Designing a minibinder for a DUF4253 protein

The target is a DUF4253 domain-containing protein from Flavobacteriales, possibly just one domain of it. The binder has 63 residues.

Target sequence: MTDDFFKFITETTKENFLASQQIVFSDETYNPYSDDLNILEQQLGNDEFEEVIEYVSVNILLSPRAHFCKHYALTELGDEEGAKAELILGQKILEAISLTGNGTKEMPYLITRMSDERDLLAYLDEEFASQSLVADNNRFYDLITTQSGNEIYFDITTSYSKMQNMVDDEEMDLSFLTGELVPEKKWWQFWK

Starting binder: MSKSKMILIALLISEAFQEGDTEEYRERLTSEDFDEESYEELLEELEEYGVTIEDAEEYFDKY

Predicted complex (target, then binder):
């Protein structure tokens, strides 16, 4: 466990969250579109619960969805304390993302990986309707319009720059382009 | 060493101590030598301070 991640777990502030994001962003394997969540979800669907809890990737360190996957697997294995720990961390990550901004262009939400957008929408009790890319002042934003008509900005500059480099290298998971086809009501939304 | 156990014990420390009192535990949990024996030893130390996994369950229920 790193110093900054320990600080985030023990004191859930915007500052400690952003410091923990730098752990992820600075890692050589950082990929904001990594296949890790698809792998975890497939393992859950196959009842491979031990594989889920042992799964390690820097790309899911700050993914609330990954921690909810681990929570579910630990529950199925009868590890109630571990399951509760993963649930709380996933909720702390969502809370921390919500503290990074207010969803306006002036104070956008600051995400780590692209899956965080839909996870935060669910946390805000909003449903996806459409999105567009907004480029302004060397920043890149996803503008999500919700079914209620709200407009929510996410700053994706780090993720977008990484995506451009991956496209130049020809290997890219295109599921982010069709991620809207995955049901937006995720299994983790039913934990409450 | 289980990642979930690392998260659990960090949450227990957070419940038991103020931020300034957690520095020693931060150094132990971030050590490359932190293992299952270290985890069990630390749980015993926290029990001596009156913090248990059962207390963590009550803490966790508010989430």
């Amino acid at each position: 466990m790193t110093d900054d991640f320990f600080k985030f777990i023990t004191e859930t502030t915007k500052e400690n969250f952003l410091a923990s994001q730098q752990i992820v962003f600075s890692d050589e394997t950082y990929n904001p579109y990594s296949d890790d969540l698809n792998i975890l979800e497939q393992q859950l669907g196959n009842d491979e619960f031990e594989e889920v809890i042992e799964y390690v990737s820097v790309n899911i360190l700050l993914s609330p969805r990954a921690h909810f996957c681990k929570h579910y697997a630990l529950t199925e294995l009868g590890d109630e304390e571990g399951a509760k720990a993963e649930l709380i961390l996933g909720q702390k990550i969502l809370e921390a993302i919500s503290l990074t901004g207010n969803g306006t262009k002036e104070m956008p939400y600051l995400i780590t990986r692209m899956s965080d957008e839909r996870d935060l929408l669910a946390y805000l009790d909003e449903e996806f309707a459409s999105q567009s890319l907004v480029a302004d002042n060397n920043r890149f934003y996803d503008l999500i319009t919700t079914q209620s008509g709200n407009e929510i900005y996410f700053d994706i500059t780090t993720s977008y720059s990484k995506m451009q480099n991956m496209v130049d290298d020809e290997e890219m998971d295109l599921s982010f382009l069709t991620g809207e086809l995955v049901p937006e009501k995720k299994w983790w939304q039913f934990w409450k | 060493m289980s990642k979930s156990k690392m998260i659990l014990i960090a949450l227990l420390i957070s419940e038991a101590f103020q931020e300034g009192d957690t520095e020693e535990y931060r150094e132990r949990l971030t050590s490359e030598d932190f293992d299952e024996e270290s985890y069990e030893e630390l749980l015993e130390e926290l029990e001596e301070y009156g913090v248990t996994i059962e207390d963590a369950e009550e803490y966790f229920d508010k989430y």

The site is mostly helical, spanning the target's N-terminal stretch around Phe6 and Thr10 and a helix around Ala85 and Ile88. The binder's first helix initially lies against both, flanked by its second and fourth helices. All structures and binding effects here are computed, not measured, and may be mistaken. Each design modifies the working design, meaning the best so far.

1. How does K3L stack up against the starting design on predicted binding? It comes out ahead and becomes the working design. In the binder's first helix, Lys3 only grazes target Val56, while Leu3 grazes target Phe5 and Phe6. A nonpolar side chain may suit these aromatic neighbours, but the pose also shifts, and such faint contacts explain little.

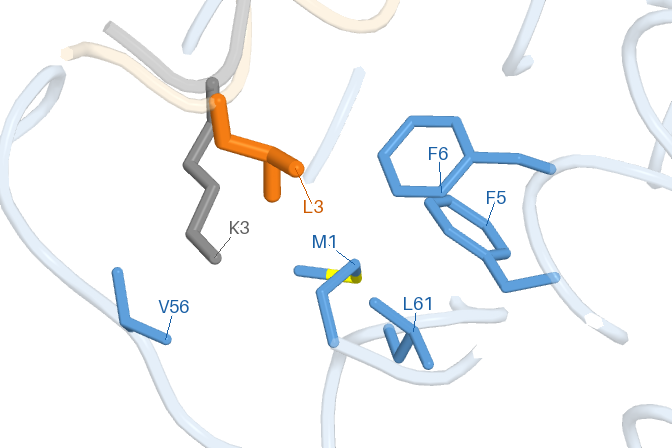
K3L near target Phe5, Phe6 and Val56, with the old side chain gray, the new one orange and target residues blue. These views use one predicted model apiece and draw its polar contacts as dashes; some don't hold up in repeat predictions, and the text doesn't count them.

2. If we keep only improvements, does R26K+L29A+E57D qualify? No, predicted binding goes down. In the binder's second helix, Lys26 still meets target Phe6 but lacks arginine's packing on target Lys7 and hydrogen bond to Thr10. The small Ala29 hardly reaches Phe6, where leucine packed. In the fourth helix, Asp57 gives up a salt bridge to target Lys84 and sits near the like-charged target Glu80. The pose moves, and any of these losses could matter.

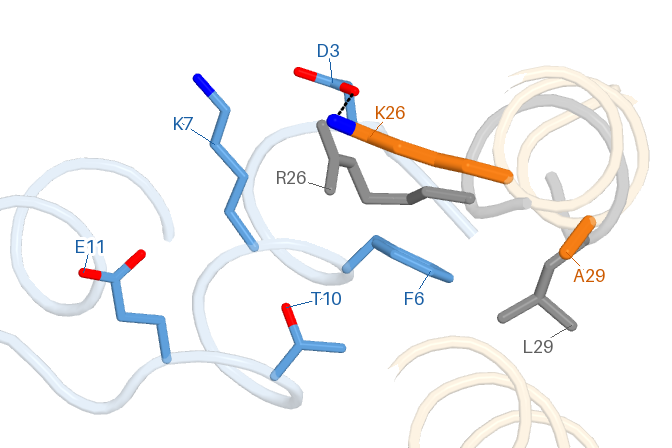
R26K and L29A beside target Phe6, Lys7 and Thr10.

3. Which is expected to bind more tightly, I7M+L29E or the working design? The working design, by far. Binder Ile7 packs against target Ile9, Ala85 and Leu89, and binder Leu29 against Phe6. The variant has no reliable pose, so its contacts are unknown. A charge beside the aromatic ring may be costly, as may a more flexible side chain at position 7.

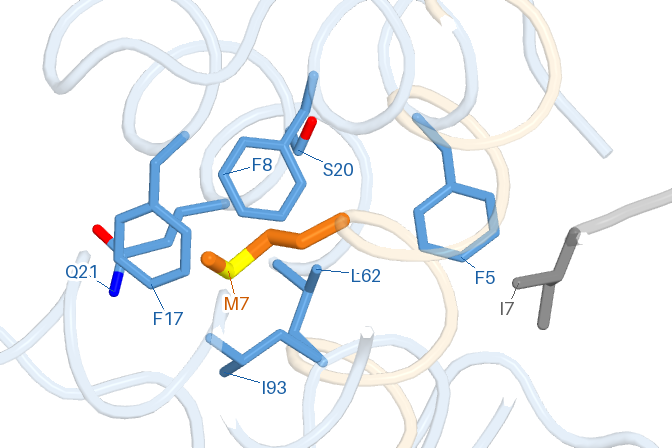
I7M overlaid on the earlier pose, with target Phe5, Phe8 and Phe17.

4. Would a colleague be right to expect poorer binding from M6K+L11I? Yes, the prediction is much poorer. In the first helix, binder Met6 rests on target Phe6, and Leu11 nestles among target Ile9, Ala85, Ile88 and Lys92. The variant cannot be placed with confidence. Isoleucine branches closer to the backbone and may fit badly, but this design cannot separate that from the added charge.

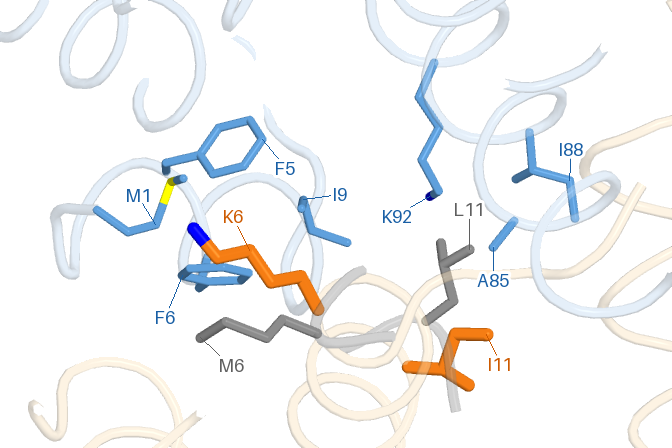
L11I and M6K overlaid on the earlier pose, with target Phe6, Ile9 and Ile88.

5. Where does I7L+S14V+R26I stand against the working design? Far behind in predicted binding, with no dependable pose. Binder Ser14 hydrogen-bonds to the backbone of target Thr10, and Arg26 also bonds to that residue. Neither valine nor isoleucine has a polar group to offer, while Leu7 changes the shape presented to target Ala85 and Leu89. Each is a plausible cause.

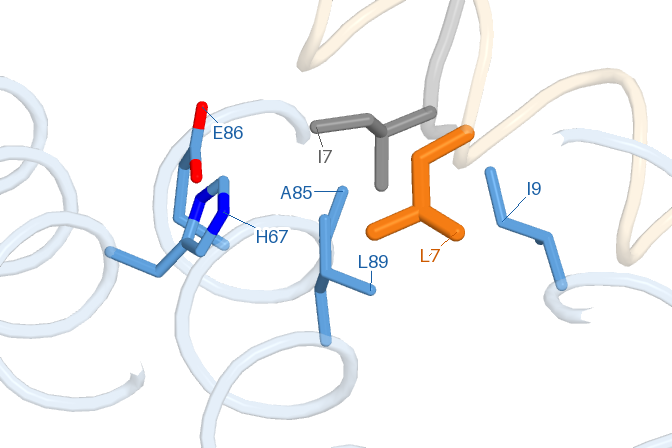
I7L beside target Ile9, Ala85 and Leu89.

6. Does G20P+E57R earn a place by improving binding? It does not, as computed binding falls. Binder Gly20, in a loop, brushes target Glu11, and Glu57 pairs with target Lys84. Neither replacement holds a steady contact. The pose shifts, and binder Thr22 loses its hydrogen bond to Glu11. Reversing the charge probably hurts, though proline may also strain the loop.

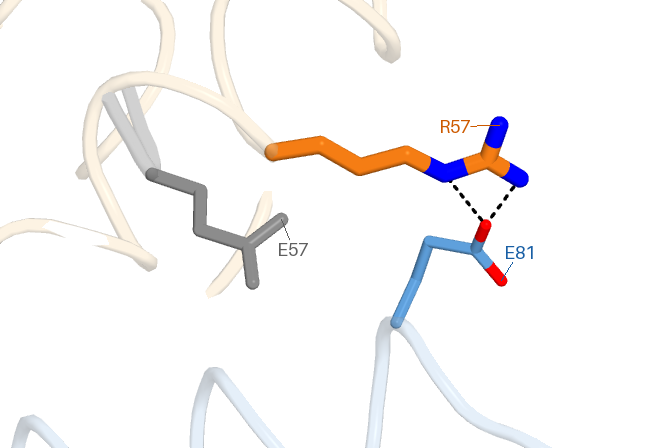
E57R near target Glu81, with the old binder overlaid on the new pose.

7. Between L8G+A10Q+T22A and the working design, which has the tighter predicted binding? The working design wins easily, and the variant's placement is uncertain. Binder Leu8 contacts target Ala85, Ala10 contacts target Ile9, and Thr22 touches target Thr10 and bonds to Glu11. Glycine may loosen the first helix, glutamine may crowd Ile9, and alanine lacks threonine's hydroxyl.

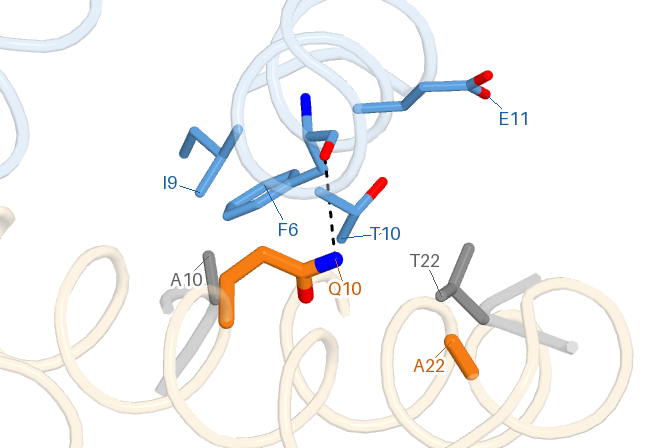
A10Q and T22A near target Ile9, Thr10 and Glu11.

8. Is it true that S2L+F60L should bind more poorly? No, it is predicted to bind more strongly and becomes the working design. Near the binder's N-terminus, Ser2 has no lasting contact, whereas Leu2 reaches target Ile53 and Glu54. In the fourth helix, Phe60 only skims target Ile88 and Gln91, whereas Leu60 settles against both and Leu87. Added nonpolar packing at either position may outweigh binder Ser4's lost hydrogen bond to target Glu86.

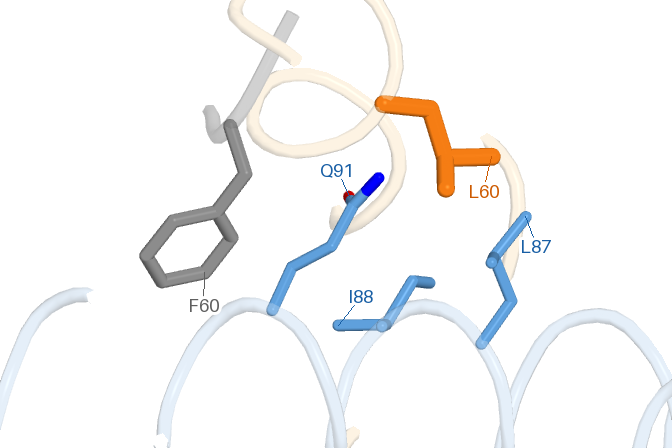
F60L beside target Leu87, Ile88 and Gln91, with the old binder overlaid on the new pose.

9. How does S14L measure up? Its predicted binding trails the working design by a wide margin, and no trustworthy pose emerges. This lone substitution replaces the binder serine that bonds to the backbone of target Thr10. Leucine is bulkier and has no hydroxyl, so the position seems to need something small, polar or both, which also fits the design containing S14V.

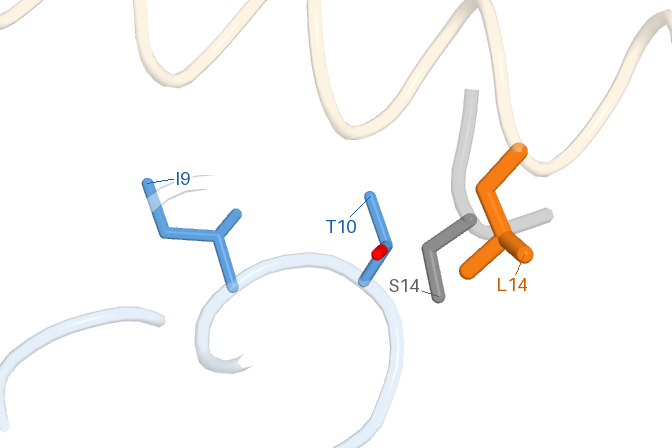
S14L beside target Ile9 and Thr10.

10. On a budget that covers only gains, does M6K+L60F make the cut? No, modelled binding drops sharply, and the pose is unresolved. The design replaces binder Met6, on target Phe6, and undoes Leu60's fit against target Leu87, Ile88 and Gln91. Phenylalanine at 60 allowed a pose earlier, so its bulk alone is an incomplete explanation.

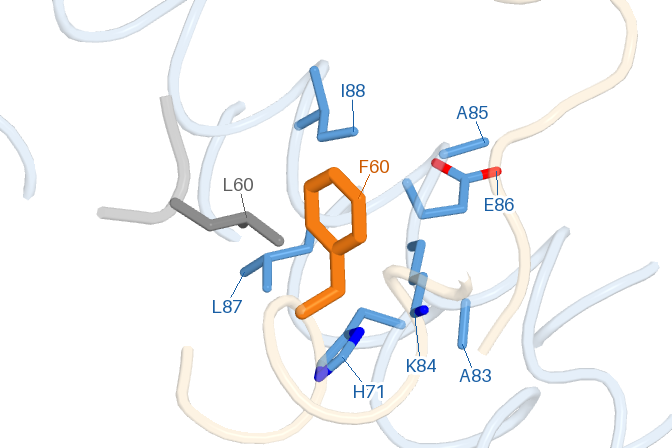
L60F overlaid on the earlier pose, with target Lys84, Leu87 and Ile88.

11. Compare L3Y+S14V+E19I with the working design: which should bind more tightly? The working design is strongly favored, and the variant finds no convincing pose. Binder Leu3 lightly touches target Phe5, Phe6 and Leu61, and loop residue Glu19 lies against the like-charged target Glu11. Removing that repulsion might help, but Ser14's hydroxyl goes too. Given S14L, that loss is the likeliest culprit, though tyrosine's bulk could contribute.

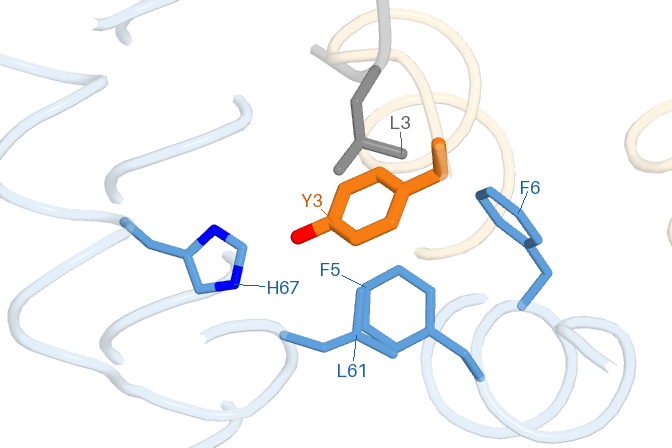
L3Y overlaid on the earlier pose, with target Phe5, Phe6 and Leu61.

12. Suppose a colleague thinks T22V+S38T weakens binding. Does the prediction agree? It does. Binder Val22 resembles threonine in shape and packs against target Thr10, but cannot keep the hydrogen bond to target Glu11. Position 38, in the third helix, has no steady contact either way. The missing bond is a likely cause, although binder Leu2 also loses its packing.

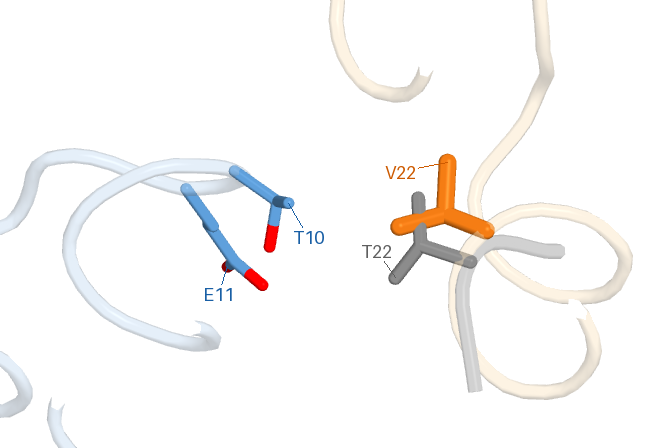
T22V beside target Thr10 and Glu11.

13. How does S4L+R26I fare against the working design? It lags far behind in predicted binding, without a credible pose. Binder Ser4 sits against target Glu86. Arg26 lies along target Phe6 and Lys7, bonds to Thr10 and forms a salt bridge with Glu11. Both replacements put purely nonpolar side chains near acidic groups, and isoleucine lacks arginine's reach, so either may be responsible.

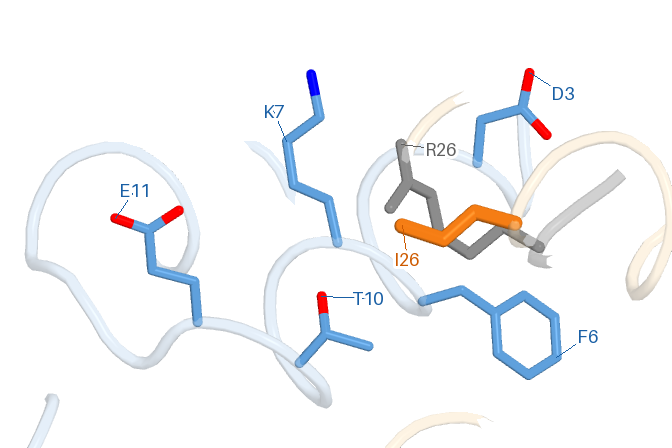
R26I among target Phe6, Lys7, Thr10 and Glu11.

14. Does S4H+M6K+Y63K qualify as an improvement? Yes, predicted binding rises, and it becomes the working design. Binder His4 keeps serine's contact with target Glu86, adds packing on Leu74 and hydrogen-bonds to Asp79. Lys6 rests on target Phe6 as methionine did, while terminal Lys63 gives up tyrosine's contacts with target Gln91 and Tyr123. Binder Glu19 also leaves target Glu11. Histidine is a plausible but unproven source of the gain. Lys6 is tolerated here, so its earlier setbacks may reflect the accompanying substitutions.

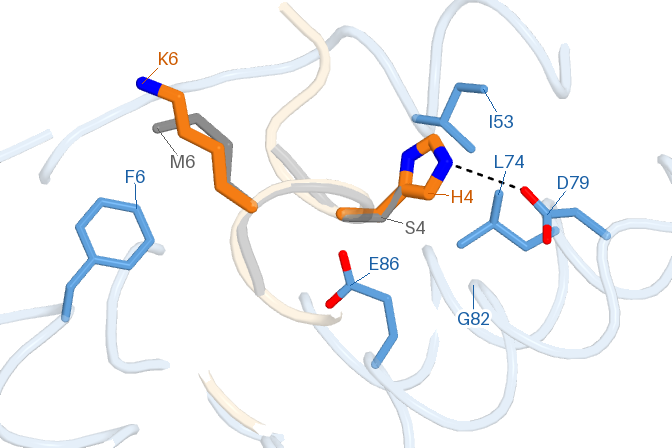
S4H and M6K with target Phe6, Leu74, Asp79 and Glu86.

15. Which binds more tightly in the model, R26Y+T30Y+I53L or the working design? The working design leads by a long way, and the variant's pose is undetermined. Binder Arg26 now forms salt bridges with target Asp3 and Glu11, which neutral tyrosine cannot supply. Binder Thr30 touches target Phe6, where a large ring may crowd, and binder Ile53 fits against target Lys84, Ala85 and Ile88, where leucine changes the shape. Their separate effects are unknown.

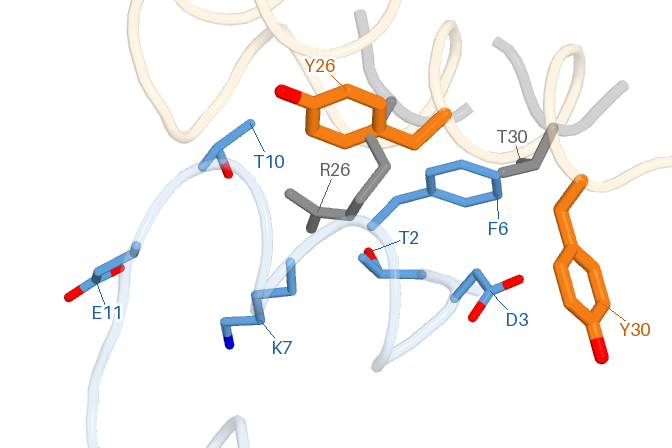
R26Y and T30Y near target Asp3, Phe6 and Glu11.

The best design overall carries S2L+K3L+S4H+M6K+F60L+Y63K. It is predicted to bind far better than the start, with a confidently modelled interface.

Final binder: MLLHKKILIALLISEAFQEGDTEEYRERLTSEDFDEESYEELLEELEEYGVTIEDAEEYLDKK

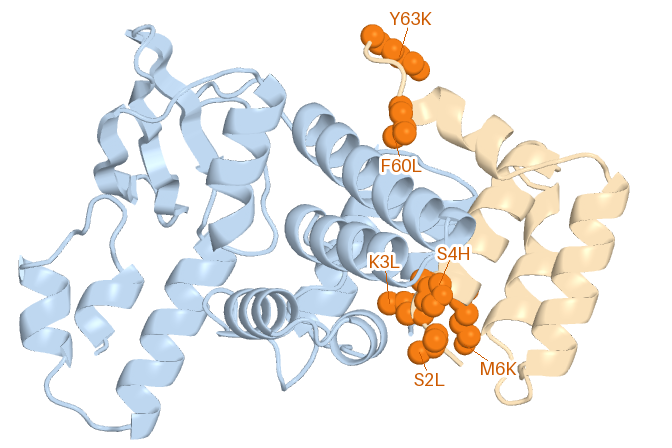
The final complex, with the target pale blue, the binder pale orange and the side chains that differ from the start as orange spheres.

The predictions favor a nonpolar core: binder Ile7, Leu8, Leu11, Ile53 and Leu60 against the target helix bearing Ala85 and Ile88, with Leu3, Leu29, Thr30 and Lys6 around target Phe6. At the edges, they favor polar partners: binder Ser14 for the Thr10 backbone, Thr22 for Glu11, the long, positive Arg26 for Asp3 and Glu11, His4 for Asp79, and Glu54 and Glu57 for Lys84.

They argue most directly against a bulky nonpolar residue at binder position 14. Designs that replace Arg26, remove Thr22's hydroxyl, shorten or reverse the charge-bearing side chain at 57, or alter Ile7 or Leu11 also fare worse, though always alongside other substitutions. This target appears to want close nonpolar packing with the surrounding hydrogen bonds and salt bridges intact.